# Side-chain changes in a minibinder against cytochrome c

The target is cytochrome c from Runella.

Target sequence: MKRFTKMLLAAGFFCAGTTIANAQTQIPADIEALLSKNTCLACHRVDQRLVGPGYKEVMAKKKYKPEQIVELIYAPKPANWPGYPPMAALANVPKDEALKIAKWIVTLAPKKK

Starting minibinder sequence: SKLEEIERMLEQFERMMEEFVENFFEQVRRQLEKRRENESEEELRRYIEQQMQQFMSHMRSMMRYLRRLIMEILD

Folding the sequences together gives this model.
Amino acid sequence: MKRFTKMLLAAGFFCAGTTIANAQTQIPADIEALLSKNTCLACHRVDQRLVGPGYKEVMAKKKYKPEQIVELIYAPKPANWPGYPPMAALANVPKDEALKIAKWIVTLAPKKK
Amino acid sequence: SKLEEIERMLEQFERMMEEFVENFFEQVRRQLEKRRENESEEELRRYIEQQMQQFMSHMRSMMRYLRRLIMEILD
Repeated sequence: MKRFTKMLLAAGFFCAGTTIANAQTQIPADIEALLSKNTCLACHRVDQRLVGPGYKEVMAKKKYKPEQIVELIYAPKPANWPGYPPMAALANVPKDEALKIAKWIVTLAPKKK
Repeated sequence: SKLEEIERMLEQFERMMEEFVENFFEQVRRQLEKRRENESEEELRRYIEQQMQQFMSHMRSMMRYLRRLIMEILD
């Protein structure tokens, strides 16, 4: 099939696979389990846009404290993110899990000068 | 043209929707596998109902967004 002949399996991209793939932020296993359990990763990534903003973009553009992120999980404010689809409220996320997720998200803020 | 802009937006929206649906149900399926070992049929039913309601809420939100974008192009 002609599509398979377009494969960039040529060894040239072998080196590209070693360059930046490890720069992607790793999610702690316990946090990843909470994000997956509550289907957050259907719309969010850490380092890039998906349906909603990546979590690093959130913390780069907003100075949220963990409690504010918890409030936004239950009552999103889509006017804060006009270039994205509005986030629907996640009424069924347990509060202790929302707080654990929020505390991790705030650790993604860029360092202050 | 306006029609070309709408076509490009629909293609982009379709890809976003495909990713959302794949990711949402992958997470639900993984959760069901974990829960099936320890939860009653009634607990699993509640979980599925909650996830379907959440899915529909996300779908409504994204469809309203698409409508808004299309109307902006037409205006």

Every structure and every verdict on binding here comes from a computed prediction, not a measurement.

## Helix 1 and the target surface around A42

Round 1. Does F20Y damage binding to the target?

Result: It does; predicted binding suffers, and the starting design remains the reference, the best design so far. In binder helix 1, F20 rests against target A42, C43 and V51. Tyrosine adds only a hydroxyl, yet the variant cannot be placed reliably on the target. This largely nonpolar patch may offer the hydroxyl no partner.

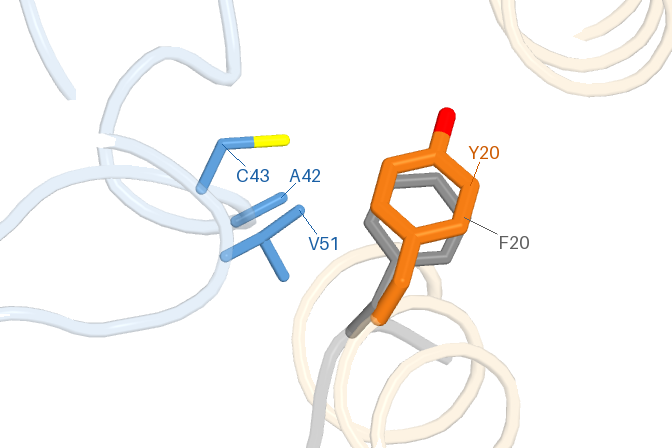
F20Y beside target A42, C43 and V51, with the old side chain gray, the new one orange and target residues blue. Each close-up shows one of several predicted models, with close polar atoms joined by dashes; a bond that most other predictions lack is treated as absent in the text.

Round 2. Can the E19Q variant out-bind the reference?

Result: No, the prediction is a tie, and E19 stays. Glutamate and glutamine at this helix 1 position both lie against target L50. They are similar in shape, so the negative charge seems to matter little here.

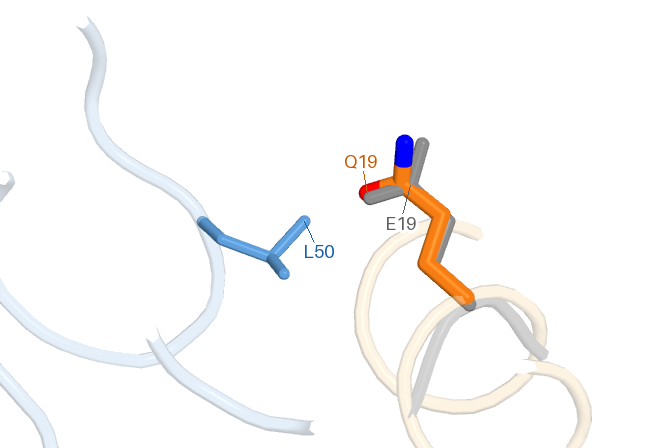
E19Q next to target L50.

Round 3. What does F24E+Q31E do to the binder's affinity?

Result: It lowers predicted affinity, and the pair is dropped. In helix 1, F24 covers target T39 and A42, while Q31 meets target K37. The variant has no dependable bound structure. Replacing a packed aromatic ring with a charge could be costly, but the two changes are not tested separately.

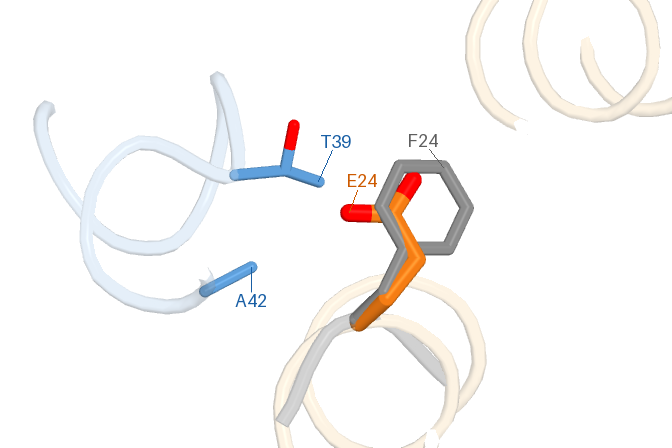
F24E with target T39 and A42.

## Both helices and the target's proline loop

Round 4. What is the call on R30W+S61W: keep, cut or indifferent?

Result: Cut; predicted binding worsens sharply. R30 in helix 1 only grazes target E32 and S36, whereas S61 in helix 2 hydrogen-bonds to the backbone of target P86. With both tryptophans, the binder's placement is uncertain. A large ring may not fit where serine sits so near the target's main chain, though either change could be responsible.

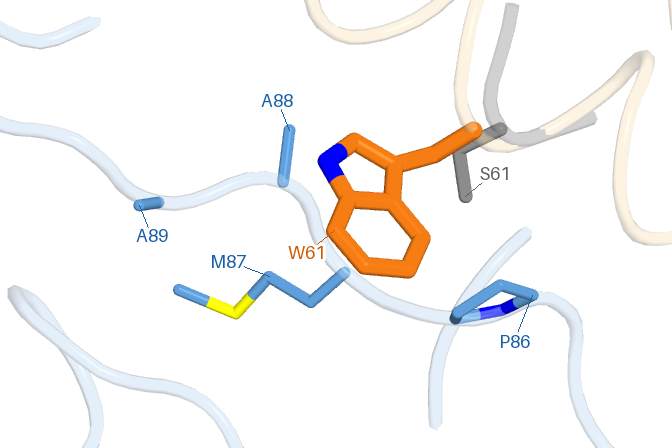
S61W beside target P86, M87, A88 and A89.

Round 5. Does the M16S+E19Y variant bind less well than the reference?

Result: Yes, it is predicted to bind far less well, and is discarded. M16 in helix 1 touches both V51 and P85, on separate target loops, and binder E19 leans on target L50. No trustworthy complex emerges for the variant. Serine is probably too short and polar to replace the methionine bridge, and the tyrosine may add to the cost.

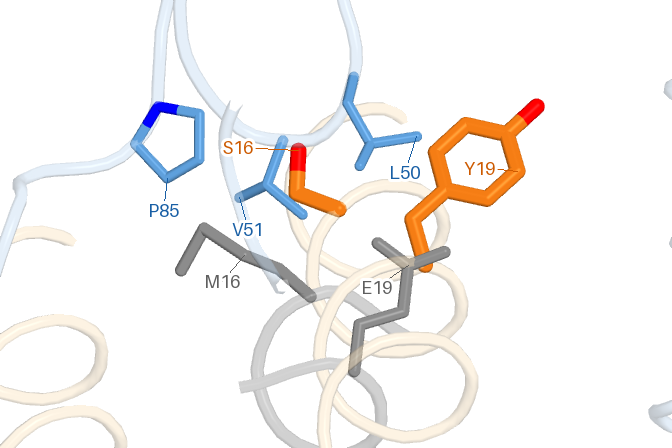
M16S+E19Y with target L50, V51 and P85.

Round 6. Does the S57D+S61D variant outperform the reference at binding?

Result: No, it underperforms badly in the prediction, so both helix 2 serines stay. S57 brushes target A88, and S61 bonds to the backbone of target P86. The new contacts are unresolved. Aspartates one helical turn apart may repel each other, and neither would normally donate a side-chain hydrogen bond to the loop's carbonyls.

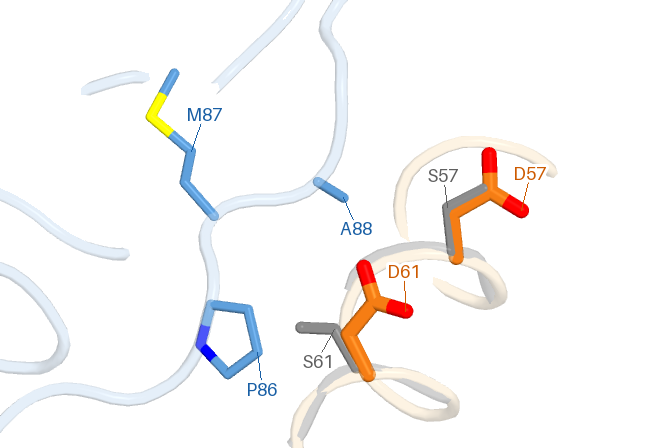
S57D+S61D laid onto the earlier design's pose, with target P86, M87 and A88.

Round 7. Is V21T harmful to binding?

Result: It isn't; predicted binding is stable, and without a gain the reference keeps V21. Neither valine nor threonine at this helix 1 position makes lasting contact with the target, which may explain why a similarly sized polar replacement is tolerated.

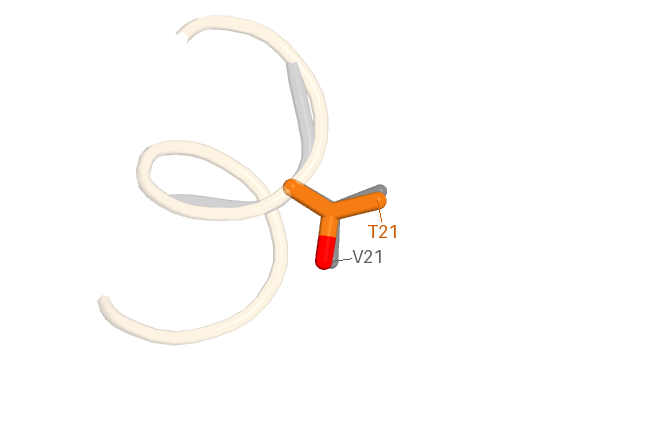
V21T, with no target residue close enough to be drawn.

## The target's S36–A42 stretch and neighbouring loops

Round 8. Can Q27L give a tighter binder than the reference?

Result: Yes, by prediction it can, and the variant becomes the reference. Q27 in helix 1 lies against target S36, T39 and L41, with a hydrogen bond to the L41 backbone. Leucine gives up that bond, keeps those neighbours and also reaches target A42. Nonpolar packing appears to be worth more here than the bond, perhaps because burying an amide means stripping away its water.

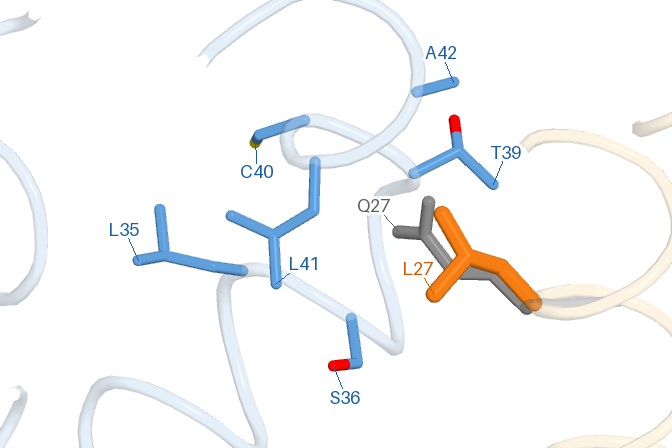
Q27L among target S36, T39, L41 and A42.

Round 9. What happens to affinity with F20A+Q54L?

Result: Computed affinity falls steeply, and neither change is kept. Binder F20 sits on target A42, C43 and V51, while Q54 in helix 2 bonds to the backbone of target A89 and touches L90. Alanine removes the ring, and leucine's side chain cannot hydrogen-bond. Either loss could matter, and the variant's position on the target is too uncertain to say more.

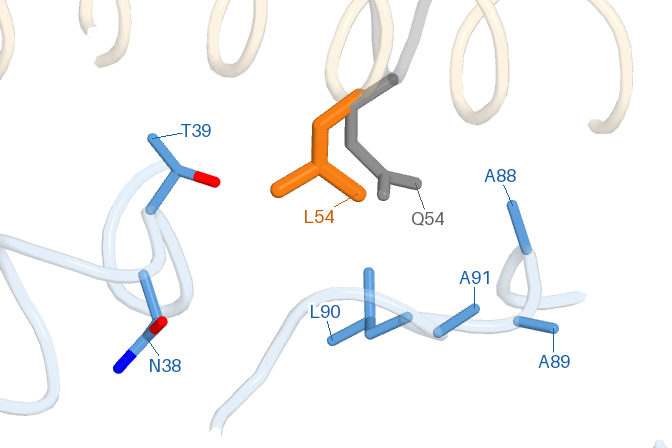
Q54L with nearby target residues, including T39, A89 and L90.

Round 10. Keep, cut or indifferent: where does Q31T+M62L belong?

Result: Keep; modelled binding improves, and both changes enter the reference. Binder T31 touches target K37, as glutamine does. In helix 2, M62 only skims target V51 and P85, whereas L62 settles against P85. Elsewhere, binder Y47 now lies against target K37 and bonds to its backbone, and binder Q50 regains a contact with target N92. The shorter side chains may let the helices seat better, but neither can be credited alone.

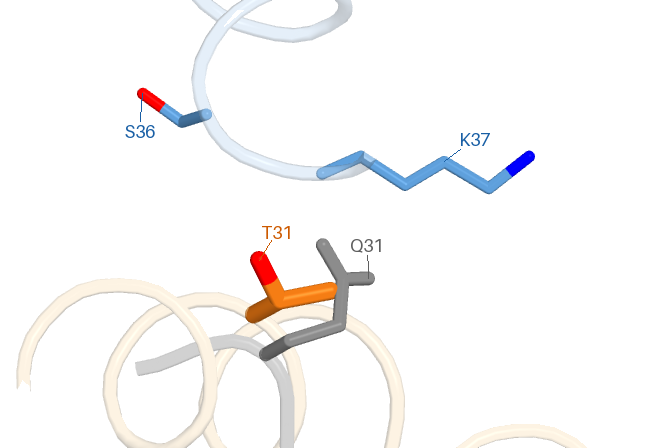
Q31T beside target S36 and K37.

Round 11. Does the Y65T variant bind more weakly than the reference?

Result: Yes, it is expected to bind much more weakly, so Y65 stays. This helix 2 tyrosine spreads across target Y84, P85 and P86, and with threonine no convincing bound arrangement appears. Aromatic rings stack well against prolines, and a small branched side chain probably cannot cover the same surface.

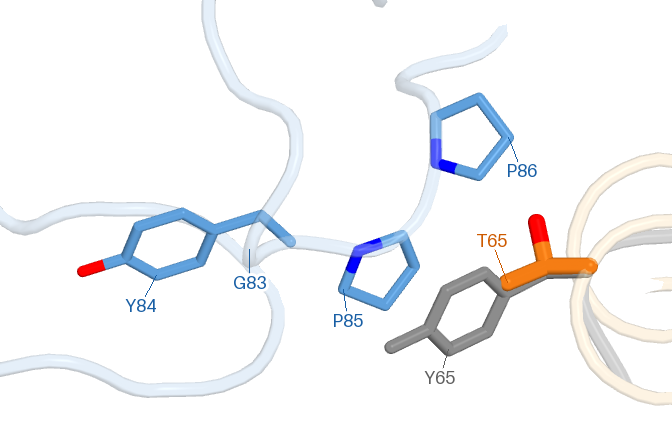
Y65T laid onto the earlier design's pose, with target G83, Y84, P85 and P86.

Round 12. Does T31M outperform the reference?

Result: No, its predicted binding is poorer, and T31 stays. Methionine still touches target K37, but binder Y47 loses its packing against that lysine. Binder R35 also ceases to sit near K37's like charge, which evidently does not compensate. The longer side chain may disturb how Y47 meets K37, consistent with that contact being absent with glutamine at position 31.

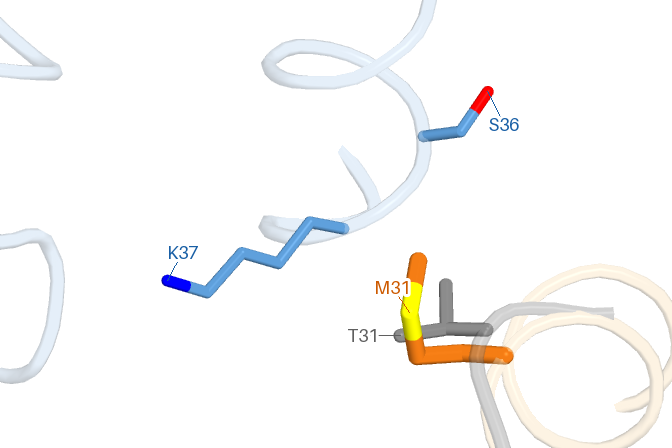
T31M beside target S36 and K37.

Round 13. Does L27I damage binding?

Result: It does; predicted binding suffers greatly, and L27 stays. Binder leucine fits among target S36, T39, L41 and A42, while its isomer leaves the complex poorly defined. Being nonpolar is apparently not enough. Isoleucine branches next to the backbone, unlike leucine or glutamine, and that shape may not suit this site.

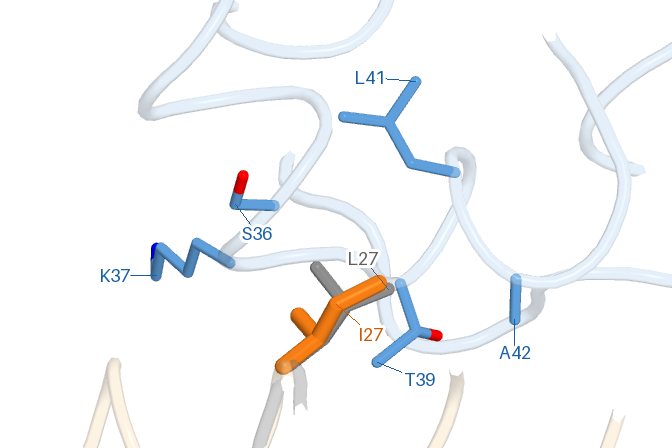
L27I laid onto the earlier design's pose, with target S36, K37, T39, L41 and A42.

## The target's Y84–A88 loop, the A42 patch and the rim

Round 14. What does R35M+Y65W do to affinity?

Result: It raises predicted affinity, and the pair joins the reference. R35 in helix 1 holds a positive charge near target K37, while M35 is neutral and makes no consistent target contact. Binder W65 covers target Y84, P85 and P86, as tyrosine does, but with a broader ring system. The gain could come from less repulsion, better stacking or both.

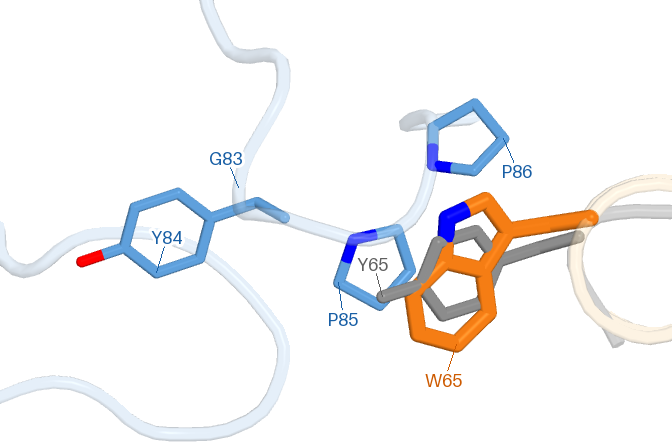
Y65W with target G83, Y84, P85 and P86.

Round 15. What is the verdict on N23I+H58Q+E72G: keep, cut or indifferent?

Result: Indifferent; computed binding is flat, and the reference is unchanged. Position 23 in helix 1 touches target A42 with either side chain, and position 72 in helix 2 has no regular target contact. Q58, also in helix 2, keeps histidine's contact with target A88 and adds hydrogen bonds to the P86 and A88 backbone, while binder S61 loses its bond to P86. Gains and losses may cancel.

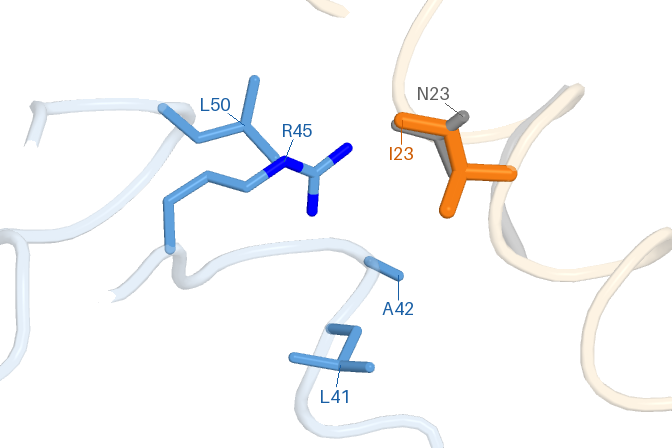
N23I near target L41, A42, R45 and L50.

Round 16. Does the F20Y+E22D variant bind less well than the reference?

Result: Yes, less well in the prediction, and it is set aside. Binder Y20 meets target A42 and C43, as F20 now does. Position 22 in helix 1 has no stable target contact either way, and binder S61 loses its bond to target P86. The local contacts do not explain the decline, but round 1 makes the tyrosine the likelier cause.

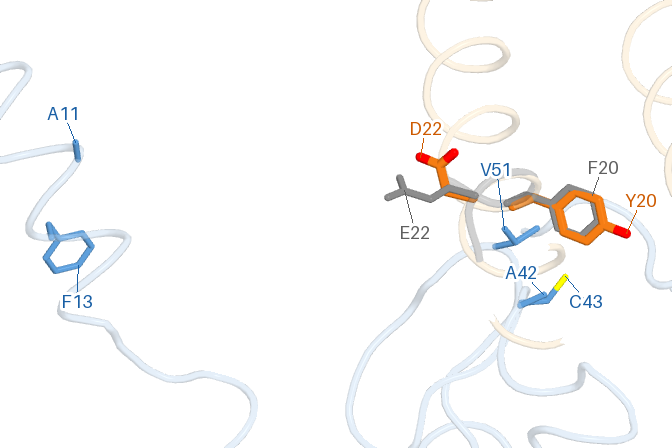
F20Y+E22D with target residues including A42, C43 and V51.

Round 17. Does S61I+L62F+W65T outdo the reference at binding?

Result: No, modelled binding is far weaker, and all three helix 2 changes are dropped. I61 trades serine's hydrogen bond for packing against target P86 and A88, and F62 reaches target V51 as well as P85. T65, however, touches only target P86, losing Y84 and P85. Together with round 11, this suggests that extra packing nearby cannot replace the aromatic ring, although the other changes may also hurt.

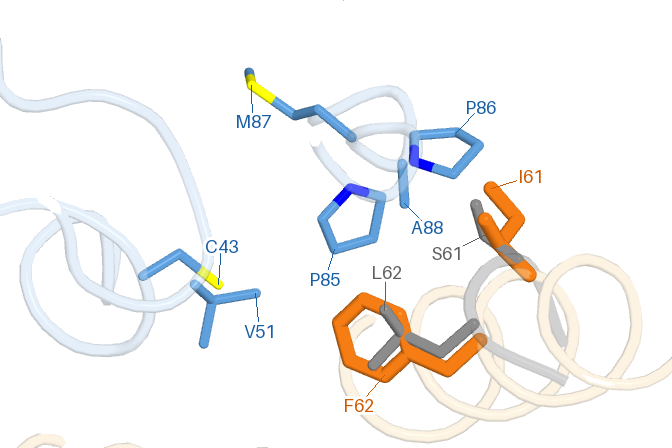
S61I+L62F with target residues including V51, P85, P86 and A88.

Round 18. Does the L32V+H58Q+M59V variant outperform the reference?

Result: Yes, it is predicted to bind better and becomes the reference. Binder Q58 again bonds to the backbone of target P86 and A88 while resting on A88. Binder S61 loses its bond to target P86, and binder L62 its contact with target P85. Positions 32 in helix 1 and 59 in helix 2 make no persistent target contact before or after. Since H58Q also appears in the tie of round 15, its bonds alone do not explain the gain; the valines may adjust how the helices sit together.

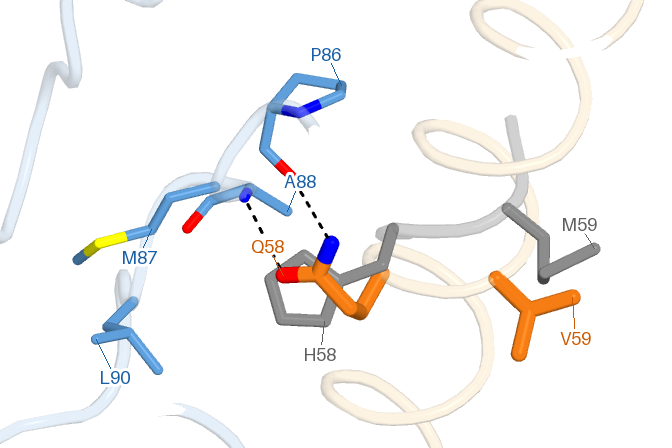
H58Q+M59V beside target P86, M87, A88 and L90.

Round 19. Does R30E+Q51R hurt binding?

Result: It doesn't; predicted binding holds steady, and the pair is not adopted. Binder position 30 has no lasting target contact with either charge. In helix 2, Q51 grazes target K37 and T39, and arginine adds only a glancing touch on N92. Binder Q54 gains hydrogen bonds to target T39 and the N38 backbone, so more bonds need not mean a better design.

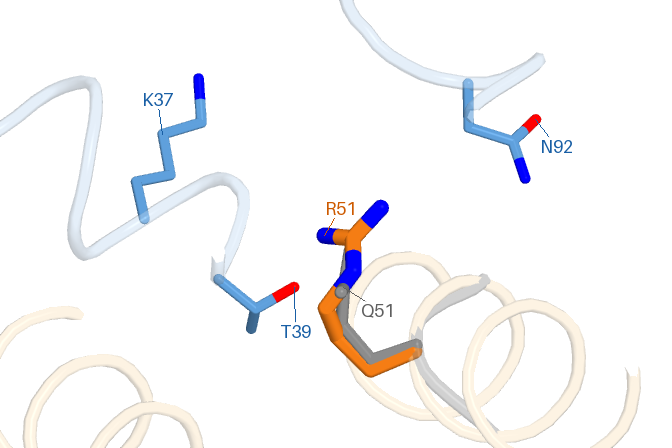
Q51R near target K37, T39 and N92.

## The whole interface

The best design is that of round 18, carrying Q27L+Q31T+L32V+R35M+H58Q+M59V+M62L+Y65W. It is predicted to bind far better than the starting design, with a confidently modelled interface.

Final sequence: SKLEEIERMLEQFERMMEEFVENFFELVRRTVEKMRENESEEELRRYIEQQMQQFMSQVRSLMRWLRRLIMEILD

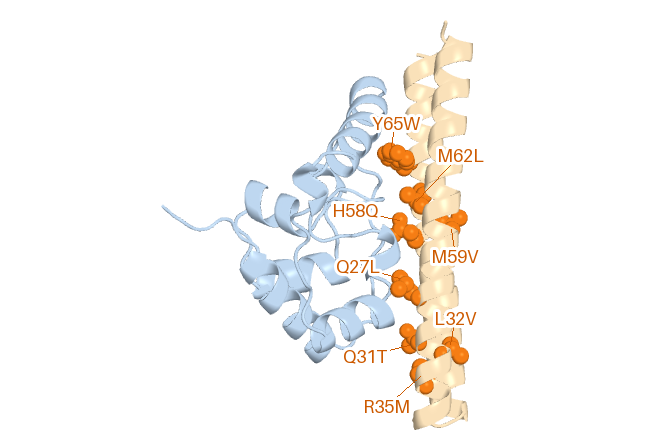
The final complex, with the target pale blue, the binder pale orange and side chains that differ from the start as orange spheres.

What does this target want from a binder? Along helix 1, the predictions favor a nonpolar face: M16 on target V51 and P85, F20 on A42 and C43, F24 on T39 and A42, and L27 among S36, T39, L41 and A42. Single changes support phenylalanine at 20 and leucine at 27, while the evidence for 16 and 24 comes from pairs. Around target K37, they favor a short threonine at binder position 31, room for binder Y47 and possibly a neutral residue at 35.

Along helix 2, the predictions favor a large aromatic residue at 65, lying over target P85 and P86. The best design also holds that loop's backbone with glutamines, binder Q54 bonding to target A89 and binder Q58 to target P86 and A88.

They argue against tyrosine at binder position 20, isoleucine at 27, methionine at 31 and threonine at 65. Less certainly, since these changes come only in combinations, they disfavor shrinking 16 or 20, putting a negative charge at 24, replacing Q54 with leucine, and placing a bulky or acidic side chain at 61.